Researcher: A tryptophan sits on a strand at the heart of this site, on a fibronectin type-III domain-containing protein from Rotaria sp. Silwood1. The binder is a 79-residue minibinder.

Target: MLMNFKIIGNVVFQSDYFSHRTFRLPPQTPPQYVSIRQPEREKDKRVRLFGNVYVYKLEVEWRGISTSSDEEPLEGYMVKVWEQYQSIRNATIYYVDGSQYTVMIDNLHKNRNYKLRVQAWSLGGEGKYSSPAKEFRFGEL

Starting binder: SEEDEEELERLMALIKRLVAKLPGNQRRFASRILRRLREIARSGRGDRDSRRAVLRAARRVLRIFREMVEEAAEEERRR

Predicted starting complex, target first:
């Protein structure tokens, strides 16, 4: 590697030509059209001993994103779910392959308000969140 | 540095072990990512900033794959 130096007095400057980028940008396009629906209810197997208790699952769907040549190739998505009065830092995270645009979320508590965001990720980092956060109440049918 | 190269080797070994623990289609997904990370690591050698960037990416991948393995194990227990 040949290095070019510019000397002004006793100061040595290294120009931007020594700049080396190992990773391109993380995904810059947030996922859009996030929707949540409740599929048919499923009975918990334990229910047969103690009566009928439904195990609630929700299907989350979004529109997949494209990446530009300035961005690392998409690896996947993260779906983050948290209770209304908690921080997203405390979210449950569902990791989804970049070829998928849907995920089933579970372990939700009846009569609680939740927030949800989706983001893509790559080896360049985590992308931008879907906006605004999707708000929903589990137990409302 | 020699320490960075040793740490990268350790991280790559841990990631590889986690890939082996994932169920089928998740394993294919994780294997592709590990392969791509290795390719970038080889092309980035010799530059301090490149090595640090690769270490950061490897740590992110490790965290993600650990969480995926934990989720897969939890799903198994619920069945």
């Amino acid at each position: 590697m040949l290095m070019n130096f510019k000397i002004i007095g006793n100061v040595v400057f290294q120009s931007d030509y020594f700049s080396h980028r190992t990773f391109r940008l993380p995904p810059q396009t947030p996922p859009q059209y996030v929707s949540i629906r409740q599929p048919e209810r499923e009975k918990d197997k334990r229910v047969r001993l103690f009566g009928n208790v439904y195990v609630y699952k929700l299907e989350v769907e979004w529109r997949g994103i494209s990446t530009s040549s300035d961005e690392e190739p998409l690896e996947g998505y993260m779906v983050k779910v948290w209770e209304q009065y908690q921080s997203i830092r405390n979210a449950t995270i569902y990791y989804v392959d970049g070829s998928q645009y849907t995920v089933m979320i579970d372990n939700l508590h009846k009569n609680r308000n939740y927030k949800l965001r989706v983001q893509a990720w790559s080896l360049g980092g985590e992308g931008k969140y879907s906006s605004p956060a999707k708000e929903f109440r589990f137990g409302e049918l | 540095s020699e320490e960075d190269e040793e740490e990268l080797e350790r991280l790559m070994a841990l990631i590889k072990r986690l890939v082996a623990k994932l169920p089928g289609n998740q394993r294919r997904f994780a294997s592709r990512i590990l392969r791509r990370l290795r390719e970038i690591a080889r092309s980035g050698r010799g530059d301090r900033d490149s090595r640090r960037a690769v270490l950061r990416a490897a740590r992110r991948v490790l965290r993600i794959f650990r969480e995926m393995v934990e989720e897969a194990a939890e799903e198994e227990r619920r069945r």

How do they meet?

Modeller: All structures and binding outcomes here are computed, and none has been checked by experiment. That tryptophan is the target's W121, and the binder's second and third helices lie across it and the nearby F23, Y95 and L123. Binder arginines reach the target's acidic E75, D97, D106 and E126. Each variant mutates the working design, meaning the best binder so far, and is compared with it.

Researcher: After R36H and R60Y, does the binder bind the target more or less avidly?

Modeller: Less avidly, the prediction suggests. On helix 2, R36 forms a salt bridge with target E75 and rests on target L123, whereas histidine offers only a hydrogen bond to E75. On helix 3, the tyrosine leaves target G125 for W121 and E126. Losing the charge pair may be the cost, but either mutation could be responsible.

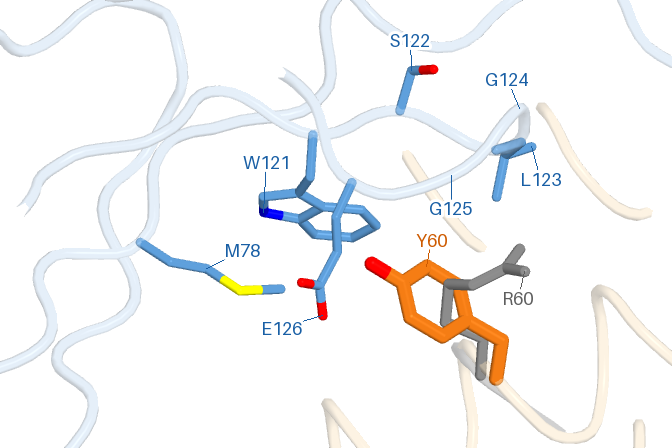
R60Y near target W121, G125 and E126, with the old side chain gray, the new one orange and target residues blue. Throughout, dashed lines are the polar contacts of just the one model drawn; the text goes by what most predictions agree on, which may be fewer bonds.

Researcher: Would ordering R60E alone give me a better binder than I have now?

Modeller: No, a far worse one is predicted. R60 lies against target G125, and with glutamate there the binder finds no reliable placement. A plausible reason is that the new negative charge sits too near target E126.

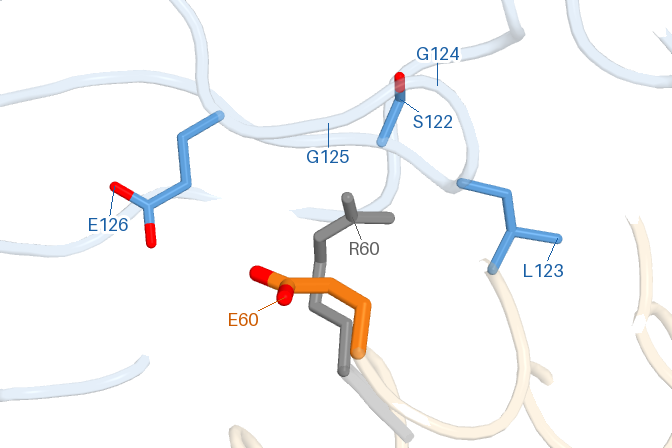
R60E beside target L123, G125 and E126.

Researcher: Explain whether L37N gains or loses affinity for the target.

Modeller: It loses a great deal of predicted affinity. L37, on helix 2, meets target L123, leucine against leucine, and the asparagine variant has no convincing bound arrangement. A polar amide probably pays to shed its water and gets little back from this greasy surface.

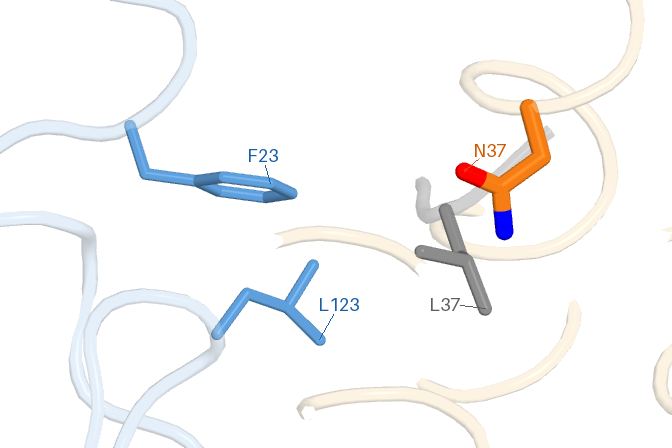
L37N near target F23 and L123, with the variant overlaid on the earlier pose.

Researcher: With F29Y and V54A, is binding tighter or weaker?

Modeller: Much weaker, as modelled. Tyrosine on helix 2 keeps the phenylalanine's contacts with target E75 and D97 and adds a hydrogen bond to the E75 backbone. On helix 3, however, alanine hardly reaches target F23, which valine covers, and binder S50 loses its hydrogen bond to target T22. I suspect the loosening around F23, though the mutations are not separated.

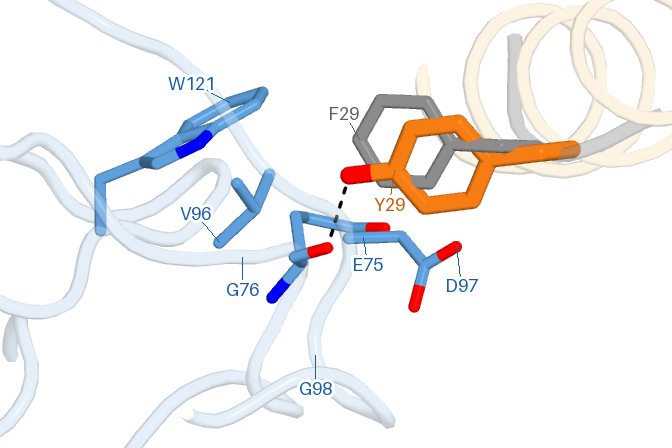
F29Y among target E75, V96, D97 and W121.

Researcher: Would L37Q with R63K be a better binder to order?

Modeller: No, it is expected to be far worse. The working design has L37 against target L123 and R63, on helix 3, paired with target E126; the variant cannot be placed with confidence. Lysine preserves the charge, so the polar amide at 37 is the likelier culprit, given L37N.

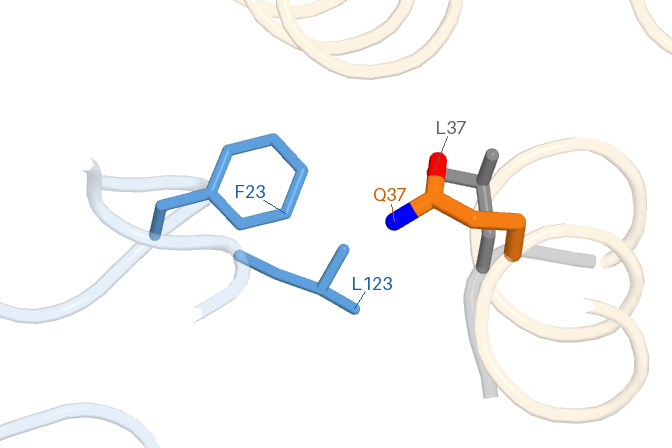
L37Q near target F23 and L123, superposed on the earlier pose.

Researcher: Does I33Y with L37K gain or lose affinity?

Modeller: It loses heavily in the prediction. I33, on helix 2, fits against target E75 and W121, a turn away from L37 on target L123. With both replaced, no dependable pose emerges. Tyrosine may crowd its space, and lysine may bury a charge against the target's leucine.

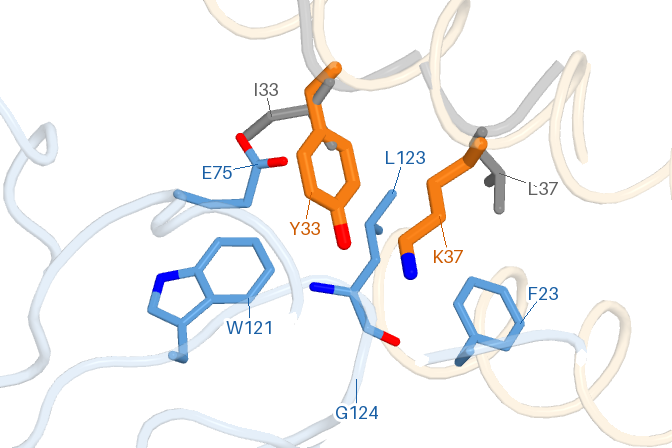
I33Y and L37K with target F23, E75, W121 and L123, overlaid on the earlier pose.

Researcher: After R32K and D47H, does the binder hold on more or less avidly?

Modeller: Apparently neither; predicted binding looks unchanged. R32, on helix 2, forms salt bridges with target E75 and D97, while lysine makes no lasting contact. In the binder's loop, histidine reaches target H20, where D47 has no regular partner. Either those bridges matter little or the new contact offsets their loss. The working design stays as it is.

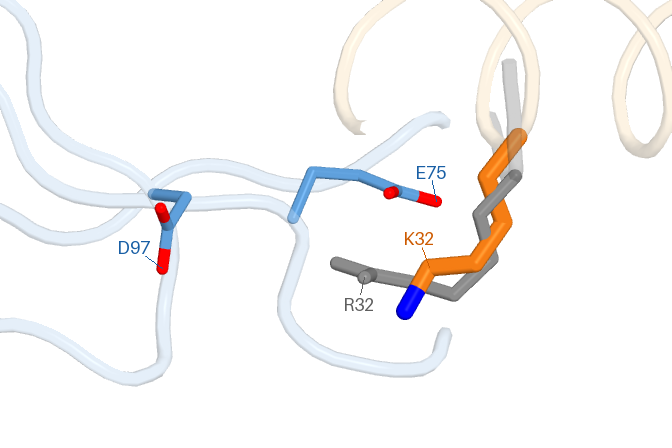
R32K beside target E75 and D97.

Researcher: Would ordering I33E with L37F get me a better binder?

Modeller: No, the prediction is for a much worse one. In place of I33 on target E75 and W121, and L37 on target L123, there is no trustworthy interface. Glutamate could repel E75, and phenylalanine, though hydrophobic, could be too bulky. Their effects cannot be told apart.

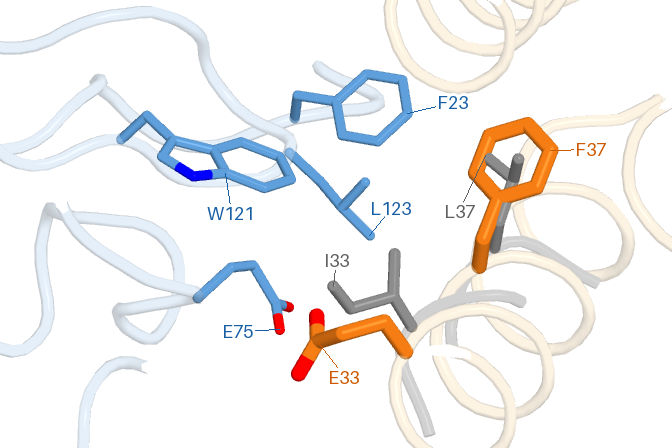
I33E and L37F near target F23, E75, W121 and L123, superposed on the earlier pose.

Researcher: Explain what L37A with A57V does to affinity.

Modeller: Computed affinity drops sharply. Alanine at 37 only grazes target L123, and binder R36 loses its contact with that leucine too. On helix 3, valine keeps the contact A57 has with target F23 and extends to L123. Added bulk there evidently does not make up for the missing leucine, and might itself be a poor fit.

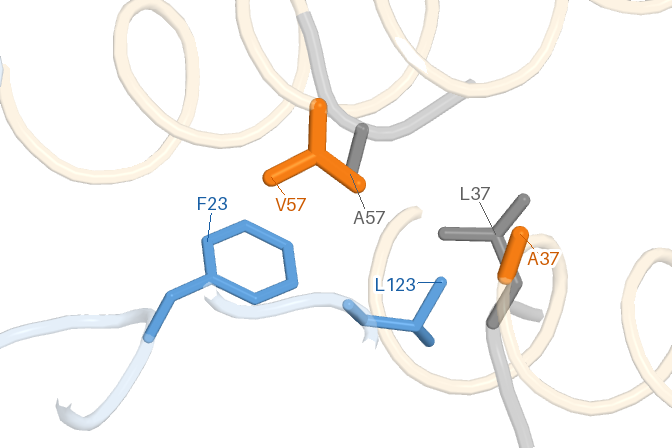
A57V and L37A around target F23 and L123.

Researcher: Does V61E make binding more or less avid?

Modeller: Far less avid, according to the model. V61, on helix 3, has only a glancing contact with target L123, yet glutamate leaves the binder without a credible pose. Presumably it forces a charge into a nonpolar pocket. A residue can contribute little contact and still be hard to replace.

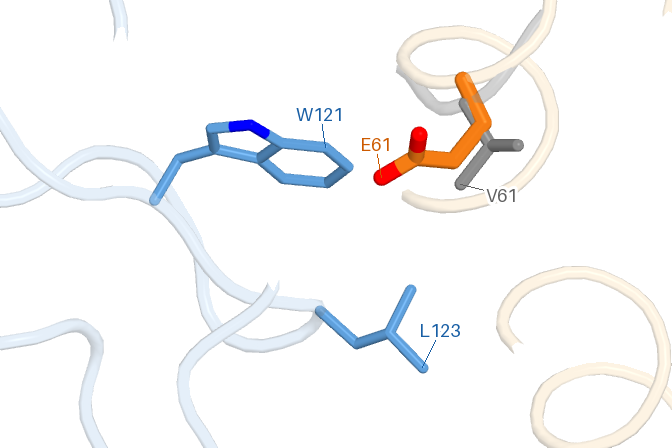
V61E near target W121 and L123, overlaid on the earlier pose.

Researcher: Would I get a better binder by ordering R36L with A57L?

Modeller: No, a far worse binder is predicted, and it docks differently. Position 36 trades target E75 and L123 for M78, W121 and E126, while 57 leaves target F23 for Y95 and W121. Those new contacts belong to another arrangement altogether. Losing the salt bridge or overfilling the space beside F23 could each upset the original one.

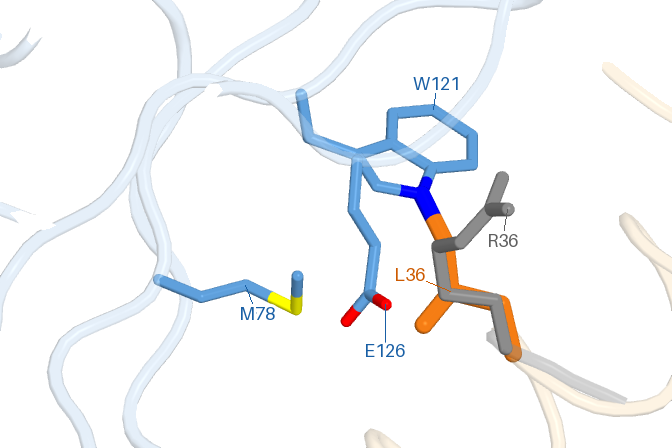
R36L near target M78, W121 and E126, with the old binder laid onto the variant's pose.

Researcher: Is affinity gained or lost with V61Q and I64F?

Modeller: Lost, by a wide predicted margin. Glutamine touches target L123 more than valine does, but phenylalanine on helix 3 keeps only target Y95 and W121, giving up the isoleucine's contact with M78. The binder shifts, separating its F29, E67 and R78 from target E75, Y95 and D106, respectively. The larger side chains may be levering the helix out of position.

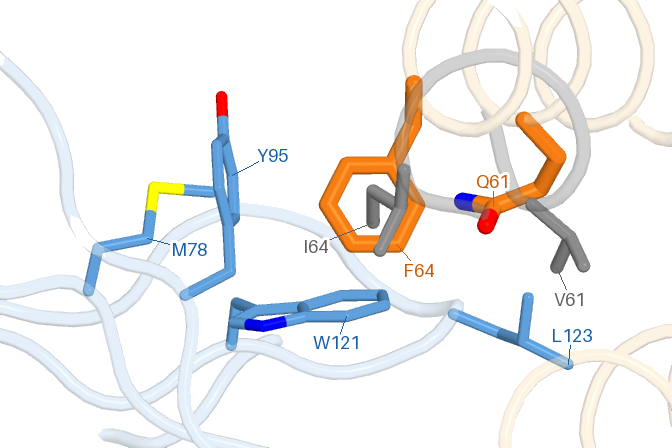
I64F and V61Q among target M78, Y95, W121 and L123.

Researcher: After F29W, does the binder bind more or less avidly?

Modeller: Much more avidly, the prediction says, so this becomes the working design. Tryptophan retains the phenylalanine's contacts with target E75 and D97, reaches V96 and hydrogen-bonds to the E75 backbone. The broader ring and its NH donor seem to outweigh two losses: binder R32's salt bridge with target D97, and binder R36's contact with target L123. Tyrosine also bonds to that backbone, but it comes paired with V54A, so the rings cannot be compared directly.

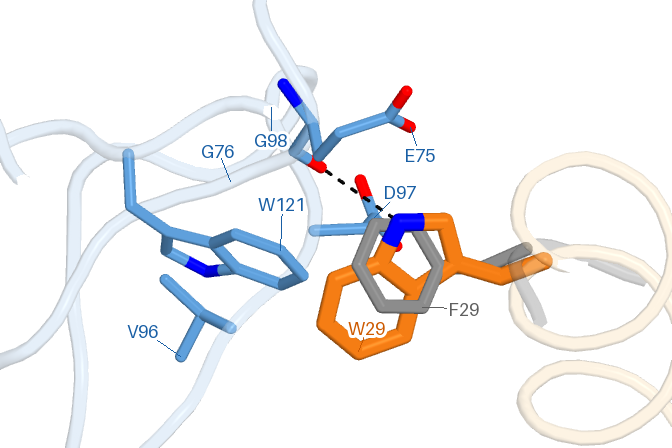
F29W among target E75, V96, D97 and W121.

Researcher: Would ordering R60M and E71M on top of that give me a better binder?

Modeller: Yes, a better one is predicted, and both mutations join the working design. M60 keeps the arginine's contact with target G125 and adds W121 and L123. Further along helix 3, M71 settles against target Y94, whereas E71 has no steady partner. Binder R78 also no longer sits close to the like-charged target R46. Flexible, nonpolar methionine plausibly suits both surfaces, but neither mutation can take the credit alone.

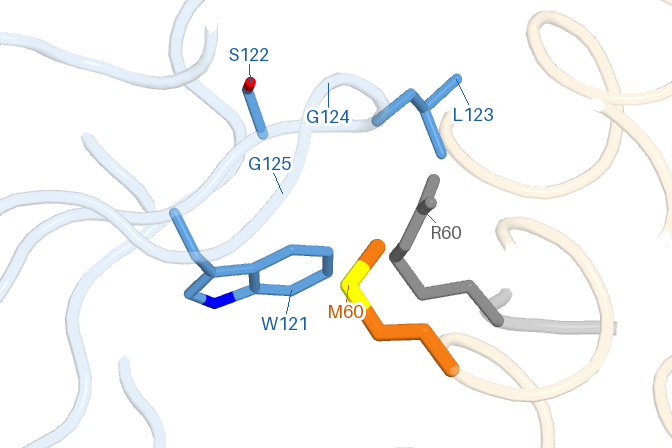
R60M beside target W121, L123 and G125.

Researcher: Explain whether R78A gains or loses affinity against that working design.

Modeller: Neither; predicted affinity is conserved, and the mutation is not carried forward. R78, at the end of helix 3, forms a salt bridge with target D106, and alanine has no persistent contact. An exposed charge pair at the rim may be worth little, since water competes for both partners.

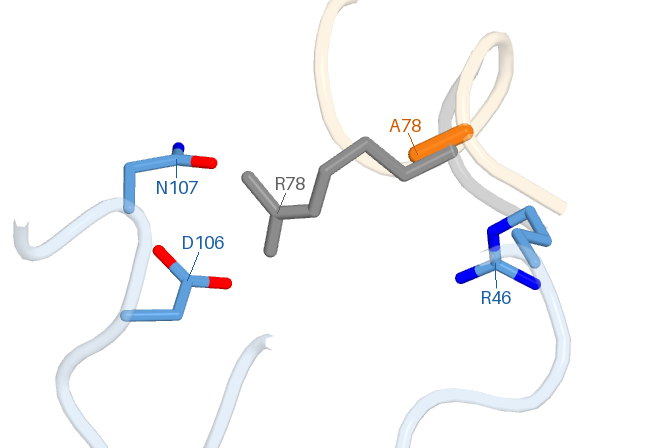
R78A near target R46, D106 and N107.

Researcher: And with R78Y, is binding more or less avid?

Modeller: Apparently neither, in the model, so arginine stays. Tyrosine gives up the bridge to target D106 and leans on target R46 instead. Together with the alanine result, that suggests a tolerant position.

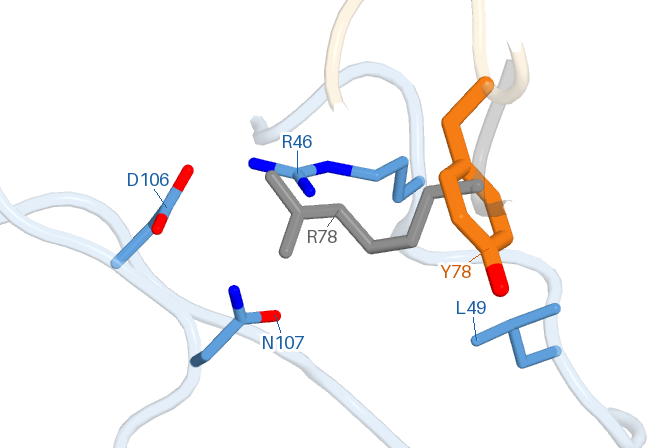
R78Y near target R46, L49 and D106.

Researcher: Would I33D with S50L be a better binder to order?

Modeller: No, it is predicted to be far worse. The working design has I33 against target E75 and W121, and S50, on helix 3, hydrogen-bonded to target T22. The variant has no well-defined pose. Aspartate puts a like charge beside E75 and leucine cannot make the serine's hydrogen bond, so either might be responsible.

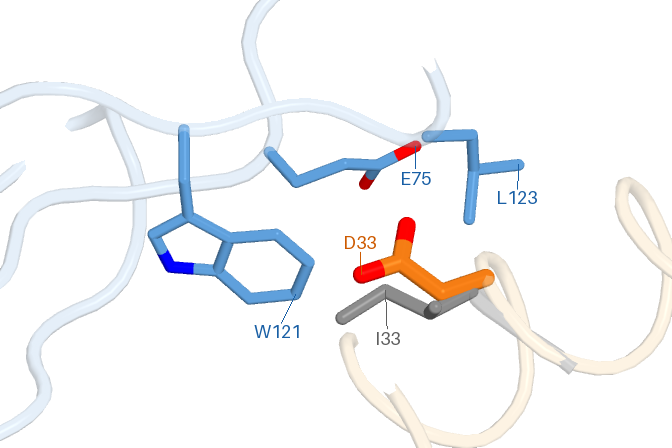
I33D near target E75, W121 and L123, overlaid on the earlier pose.

Researcher: Which design is best overall?

Modeller: The one carrying F29W, R60M and E71M. It is predicted to bind far better than the starting design, with a confidently modelled interface in which binder W29 also touches target Y95 and W121.

Final binder: SEEDEEELERLMALIKRLVAKLPGNQRRWASRILRRLREIARSGRGDRDSRRAVLRAARMVLRIFREMVEMAAEEERRR

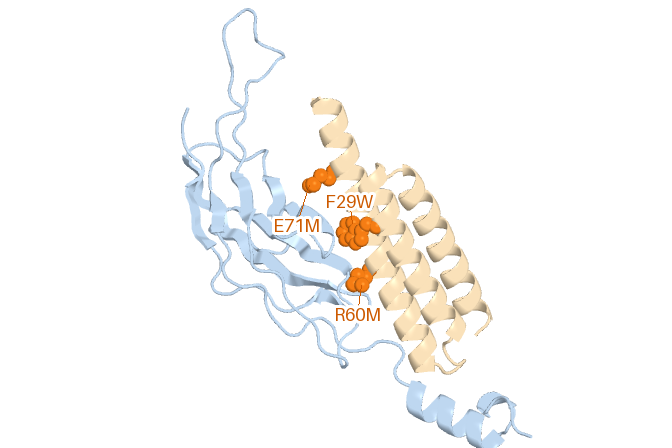
The whole final complex, with the target pale blue, the binder pale orange and the side chains that differ from the start as orange spheres.

Researcher: What does this target want from a binder?

Modeller: The predictions favor a closely fitted nonpolar core. The clearest gain is tryptophan at binder position 29, combining a broad ring with a hydrogen bond to the target's E75 backbone. Methionines at 60 and 71 are favored as a pair, covering target W121, L123 and Y94. Leucine at 37 and valine at 61 suit the region around target L123.

They also favor leaving the rest of the core alone, though that evidence comes from paired mutations: binder I33 and I64 on target W121, and binder V54 and A57 on target F23. Around it, the best design keeps binder R36, S50, R63 and E67 as polar partners for target E75, T22, E126 and Y95. Binder position 78 appears forgiving, and 32 may be too.

Avoid a polar side chain at binder position 37 and acids at 60 or 61, and be wary of acids at 33. Enlarging core residues is risky as well, because new contacts count for little in these predictions when the binder slips from its pose.